The target is a PaREP1 family protein from Sulfolobaceae.

Target sequence: MSLSLQPSGMKTLTEIEFADFYFDKAEKEEDLREKAEMLYEVVNLGLKALAEYFGFEEGSRSEIALRLSDILGEWVEDAWNLALSLHYYIYVEGIVDEEYINEAEKRVEEFIKNVKEAIYD

Starting binder sequence: NDDDFDLFDLTEKELANLLKSAKKIVKSIVDRYKASGDKEKAIAFLRGYGKLVNSEEMKEFLKELIKELQ

Co-folded model of the target and the binder:
Amino acid sequence: MSLSLQPSGMKTLTEIEFADFYFDKAEKEEDLREKAEMLYEVVNLGLKALAEYFGFEEGSRSEIALRLSDILGEWVEDAWNLALSLHYYIYVEGIVDEEYINEAEKRVEEFIKNVKEAIYD
Amino acid sequence: NDDDFDLFDLTEKELANLLKSAKKIVKSIVDRYKASGDKEKAIAFLRGYGKLVNSEEMKEFLKELIKELQ
């Protein structure tokens, strides 16, 4: 009768939907600091989706990204290190560079496509 | 917890990895300018970015890229 839900899959789909939402906002955002924050959140949500889907939810986000990279490829760890660099420059060095952030946007777009391919088939 | 990340508590390895990623981004920007024949724009970007960064490792990387373009 009523089918049991797939608990791990429901949160994953929601995280992907939010990642898409934040990426669409980031593309339209003119405030570079806010754009960088949205791009960071896209990567964070995508990493959460992968971690939940593959069952690697323990440890720091850096440790999770490394483990996921072992089975999915370097693109996972590359995206996480990119996200860290966005936060590092904004909050530690106080740097907001348009060309850097626009290039990061291209890499984050590729990351989201890869997340969807890894989860949706 | 995902929101508890503290950028001031980055491990040495995490800092090295994020700087490696930052170098890849800079290199991608330079390569795009080179592909379009705009070496002068690549150098201007590198010089402008170099004035903003505080990391000596990044400053040296940017100087090396400028030398390769000249």

All structures and outcomes here are model predictions, untested by experiment.

The first candidate changes glutamate 14 to arginine in the binder's first helix and phenylalanine 45 to tyrosine in its second. It is a far poorer predicted binder than the starting design, which remains the reference. Glu14 originally hydrogen-bonds to target Ser62, and Phe45 rests against target Glu99. The candidate has no reliable pose, and neither substitution can be singled out.

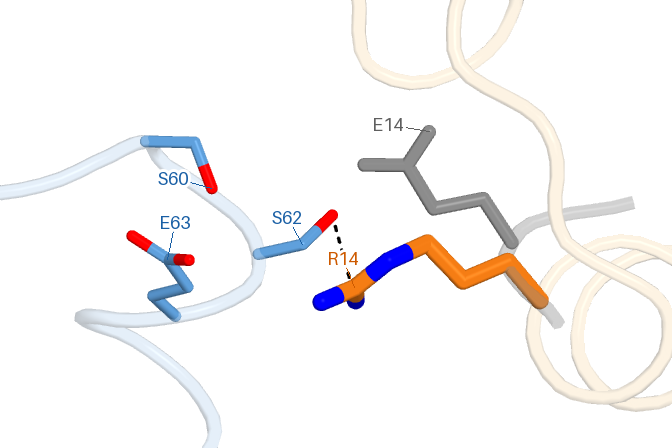
Glutamate 14 to arginine near target Ser60, Ser62 and Glu63, with the old side chain gray, the new one orange and target residues blue. Each close-up shows one of several predicted models, with close polar atoms joined by dashes; the text follows the consensus of the predictions, so the two can differ.

Changing leucine 7 to methionine and leucine 18 to lysine is predicted to weaken binding greatly, and both are dropped. In the reference, Leu7 in the opening loop meets target His87 and Tyr91, while Leu18 in the first helix lies against target Leu84, Ser85 and Tyr88. Burying a charge on that largely nonpolar patch could be costly, but the pose is uncertain and Met7 may also contribute.

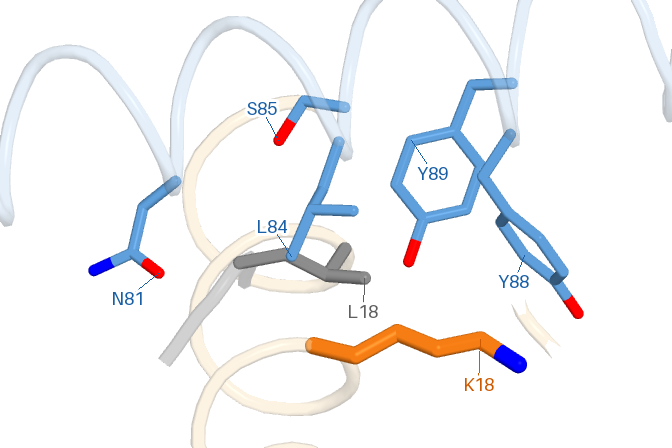
Leucine 18 to lysine, with target Asn81, Leu84, Ser85, Tyr88 and Tyr89.

Leucine 52 to lysine, in the second helix, is predicted to strengthen binding and gives a new reference. Leucine touches only Ile95 in a target loop. Lysine keeps that contact while adding a hydrogen bond to the backbone of target Val96 and a salt bridge with target Asp97. The gain probably comes from a side chain that is both long and positively tipped, suiting the loop's nonpolar and acidic parts.

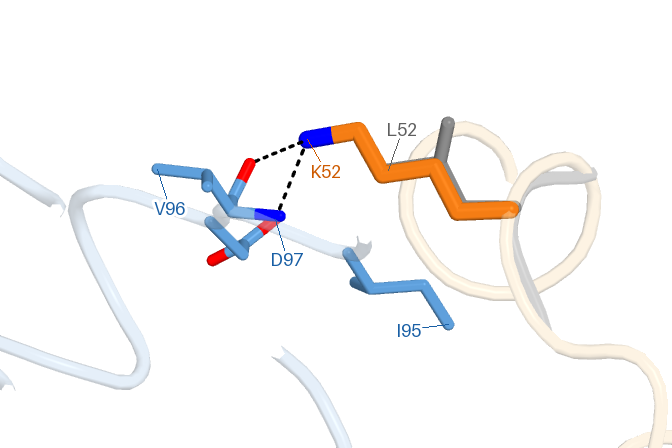
Leucine 52 to lysine beside target Ile95, Val96 and Asp97.

With isoleucine 25 to valine, in the first helix, the candidate is a much poorer predicted binder and is set aside. Ile25 sits among target Leu82, Tyr100, Glu103 and Arg107. Valine is one carbon shorter and may remove packing that this particular reference depends on, though no dependable pose confirms it.

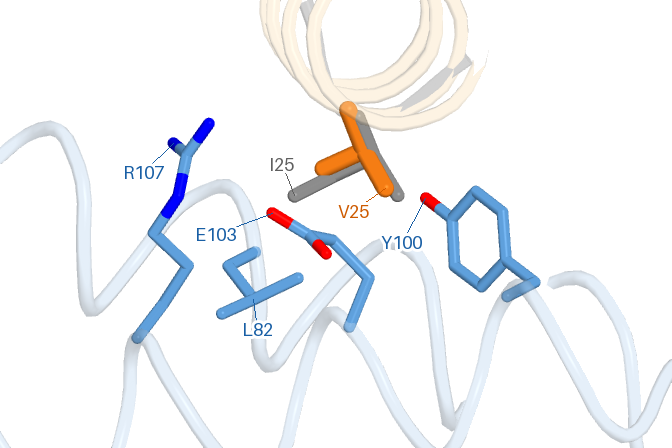
Isoleucine 25 to valine, overlaid on the earlier design's pose, with target Leu82, Tyr100, Glu103 and Arg107.

Alanine 22 to glutamine and serine 28 to glycine, both in the first helix, are together predicted to strengthen binding greatly, and this candidate becomes the reference. Ala22 contacts target Tyr89 and Tyr100; glutamine gives up Tyr100 but hydrogen-bonds to Tyr89. Glycine loses serine's hydrogen bond to target Arg107 and only grazes target Glu103. The backbone at binder Leu18 and Leu19 also gains hydrogen bonds to Tyr89, while binder Ser21 loses its bond to the target Leu82 backbone. Closer engagement of Tyr89 is a plausible cause, although the two substitutions share the credit.

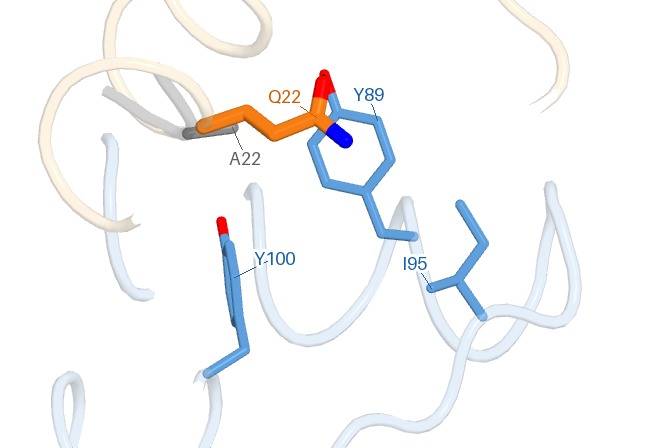
Alanine 22 to glutamine, with target Tyr89, Ile95 and Tyr100.

Isoleucine 29 to valine, further along that helix, leaves predicted binding about the same and is not kept. Both side chains lie against target Glu99 and Glu103, so the extra carbon appears dispensable. A new salt bridge between binder Asp4 and target Arg61 brings no evident benefit.

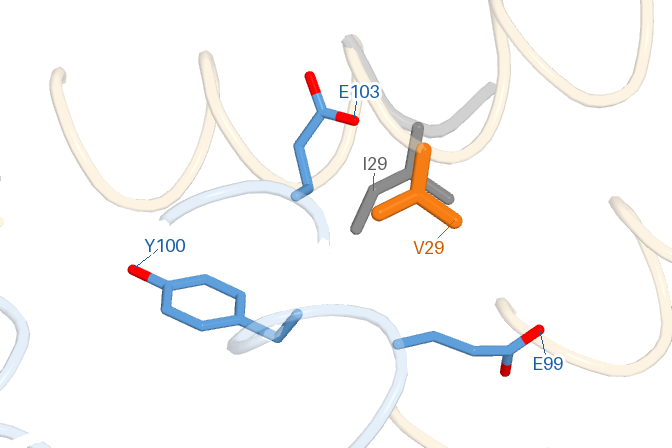
Isoleucine 29 to valine beside target Glu99, Tyr100 and Glu103.

Leucine 18 to methionine gives a comparable predicted binder, and the reference stands. Methionine covers the same target residues, Leu84, Ser85, Tyr88 and Tyr89, though this position's backbone hydrogen bond to Tyr89 disappears. A flexible nonpolar side chain of similar size seems an adequate replacement.

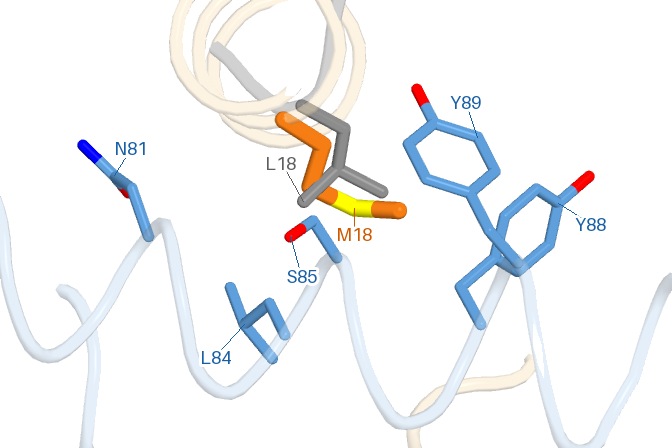
Leucine 18 to methionine, with target Asn81, Leu84, Ser85, Tyr88 and Tyr89.

Phenylalanine 45 to tyrosine, now alone, has little effect on predicted binding and is not adopted. The ring stays against target Glu99, and tyrosine adds a hydrogen bond to target Asp97, perhaps only replacing one that water would supply. This tolerance casts suspicion on Arg14 in the first candidate, although the reference has since changed.

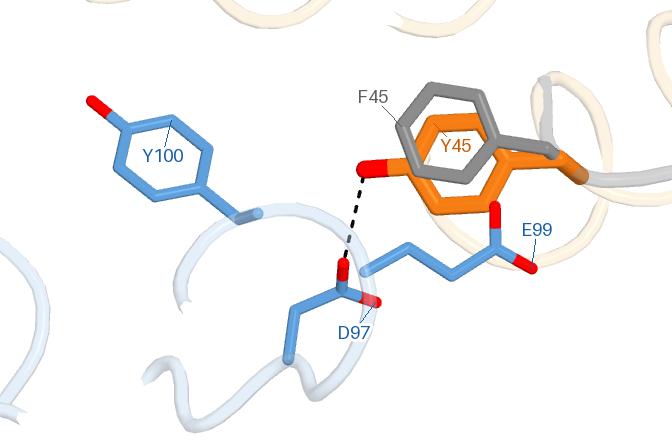
Phenylalanine 45 to tyrosine near target Asp97, Glu99 and Tyr100.

Pairing leucine 18 to methionine with tyrosine 33 to phenylalanine, both in the first helix, leaves predicted binding essentially level, so neither is retained. Met18 covers its patch as before. Phe33 still touches target Glu99 but lacks the hydroxyl that hydrogen-bonded to it, and binder Gln22 loses its hydrogen bond to target Tyr89. Neither bond appears essential here.

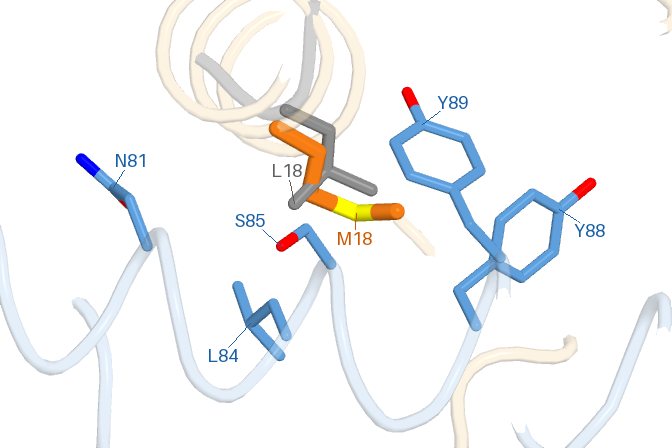
Leucine 18 to methionine in the paired candidate, with target Asn81, Leu84, Ser85, Tyr88 and Tyr89.

Arginine 32 to glutamate in the first helix, with phenylalanine 45 to methionine, is predicted to weaken binding sharply, and the reference is unchanged. Arg32 forms a salt bridge with target Glu103, despite the like charge of target Lys106 nearby. Glutamate would be expected to repel Glu103, while methionine removes the ring lying against target Glu99. With no trustworthy pose, either or both could be responsible.

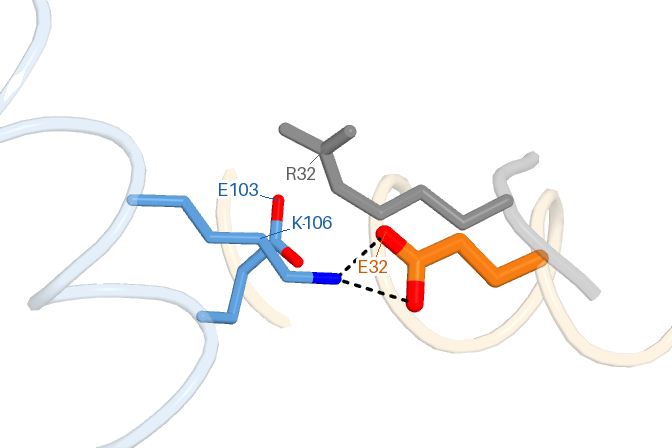
Arginine 32 to glutamate near target Glu103 and Lys106.

Lysine 24 to serine plus isoleucine 25 to valine, neighbors in the first helix, yields a predicted binder on a par with the reference, which stays. Position 24 trades a salt bridge with target Asp78 for side-chain and backbone hydrogen bonds to target Arg107. Val25 keeps target Tyr100 and Glu103 but loses Leu82 and Arg107. Valine is therefore tolerated here, unlike before, possibly because Ser24 compensates or because the Gln22 and Gly28 reference is more forgiving.

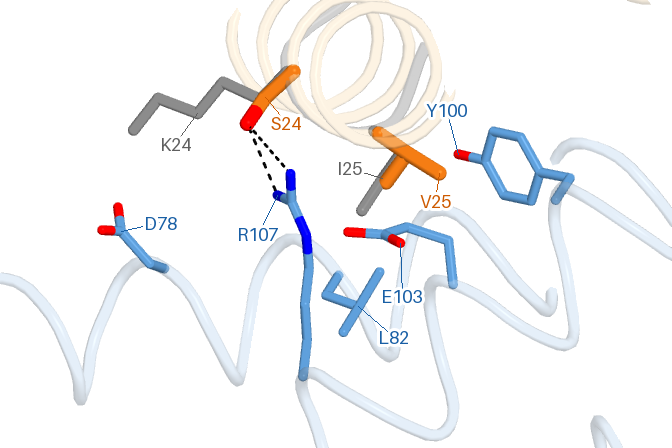
Isoleucine 25 to valine and lysine 24 to serine, with target Asp78, Leu82, Tyr100, Glu103 and Arg107.

Aspartate 3 to methionine, in the opening loop, makes no appreciable difference to predicted binding and is left out. Aspartate only brushes target Arg61, whereas methionine settles against target Tyr40. A contact from a presumably mobile chain end may be worth little.

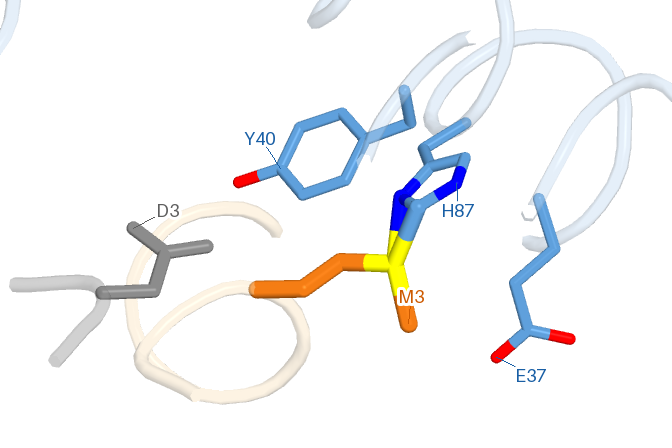
Aspartate 3 to methionine, with the old binder overlaid on the new pose and target Glu37, Tyr40 and His87 drawn.

After phenylalanine 5 to alanine and leucine 10 to methionine, in the same loop, predicted binding is much as it was, and neither is carried forward. Alanine loses phenylalanine's contact with target Trp80, while methionine preserves leucine's with target Tyr88. The Trp80 contact appears expendable.

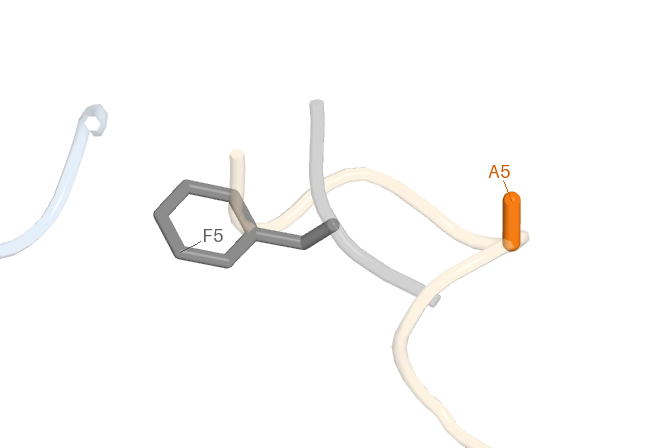
Phenylalanine 5 to alanine, with the old binder overlaid on the new pose and no target residue close enough to draw.

Lysine 24 to methionine produces a similar predicted binder and does not displace the reference. Methionine lies against target Asp78 without lysine's salt bridge, and its backbone hydrogen-bonds to target Arg107. As with serine, the charge at this position seems optional.

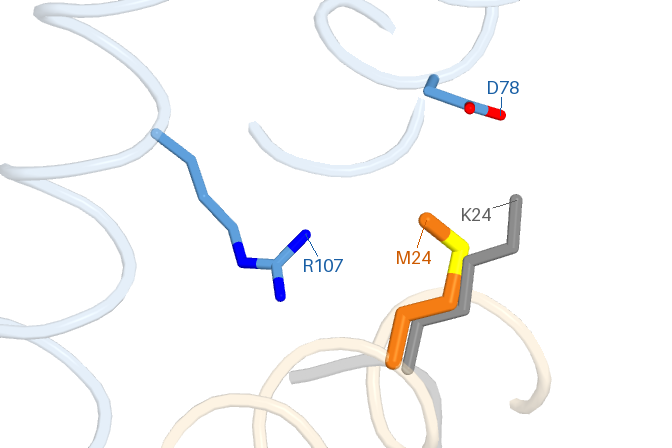
Lysine 24 to methionine beside target Asp78 and Arg107.

Aspartate 2 to serine with leucine 18 to alanine is roughly neutral for predicted binding, and the reference holds. Position 2, in the opening loop, loses only a marginal contact with target Arg61. Ala18 keeps target Leu84 and Ser85 but no longer reaches Tyr88 or Tyr89. Binder Leu10 and Glu14 now touch Leu84, which may offset the smaller side chain.

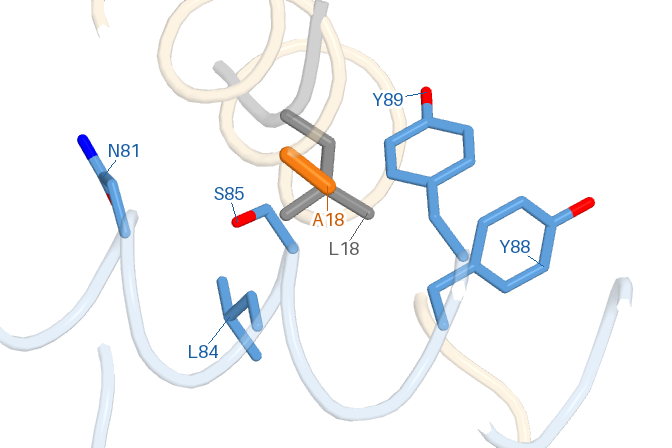
Leucine 18 to alanine, with target Asn81, Leu84, Ser85, Tyr88 and Tyr89.

Phenylalanine 8 to tryptophan with leucine 18 to tyrosine makes a far poorer predicted binder, and both are discarded. Phe8, in the opening loop, skims target Val92, and tryptophan finds no lasting contact. Tyr18 leaves target Leu84 and reaches Glu93, while the hydrogen bonds from binder positions 18, 19 and 22 to target Tyr89 all vanish. The bulky ring may unseat the helix, though a contribution from Trp8 cannot be excluded.

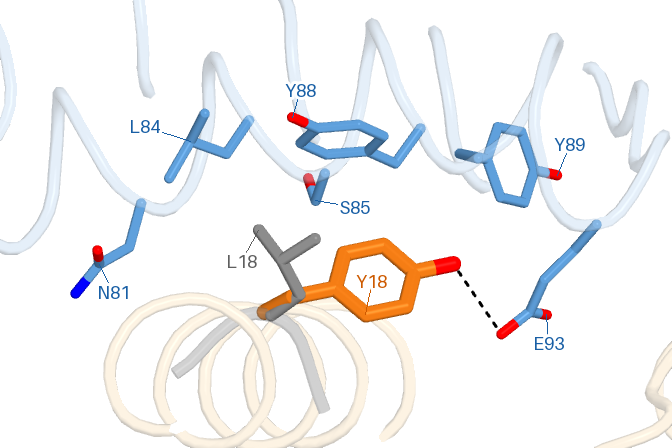
Leucine 18 to tyrosine, with target Asn81, Leu84, Ser85, Tyr88, Tyr89 and Glu93.

The best design overall is the fifth candidate, a far better predicted binder than the start. It carries leucine 52 to lysine, alanine 22 to glutamine and serine 28 to glycine.

Final binder sequence: NDDDFDLFDLTEKELANLLKSQKKIVKGIVDRYKASGDKEKAIAFLRGYGKKVNSEEMKEFLKELIKELQ

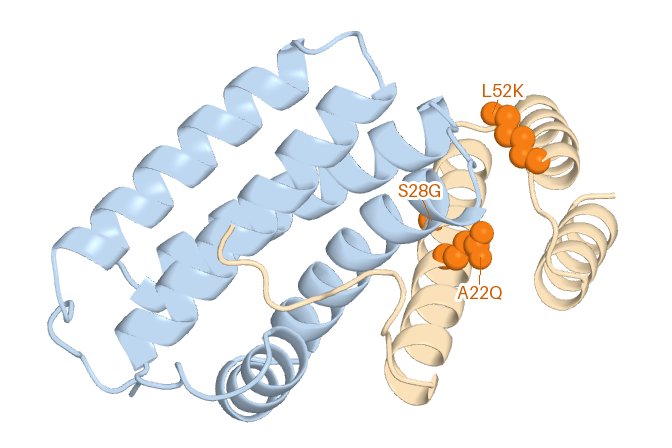
The final complex, with the target pale blue, the binder pale orange and side chains that differ from the start as orange spheres.

The predictions favor a binder whose first helix sits closely against target Tyr89, with Gln22 and Gly28 together, and whose Lys52 engages the target loop from Ile95 to Asp97. Binder position 18 suits a small or medium nonpolar side chain facing target Leu84, Ser85, Tyr88 and Tyr89. Isoleucine is the safer choice at 25, against target Leu82 and Tyr100. The predictions also support keeping Glu14 by target Ser62, Arg32 by target Glu103, and aromatic rings at 33 and 45 by target Glu99. Positions 24 and 29 and the first few residues offer latitude. Lysine or tyrosine at 18, charge reversal at 14 or 32, and methionine at 45 are best avoided, although each appears only alongside another substitution.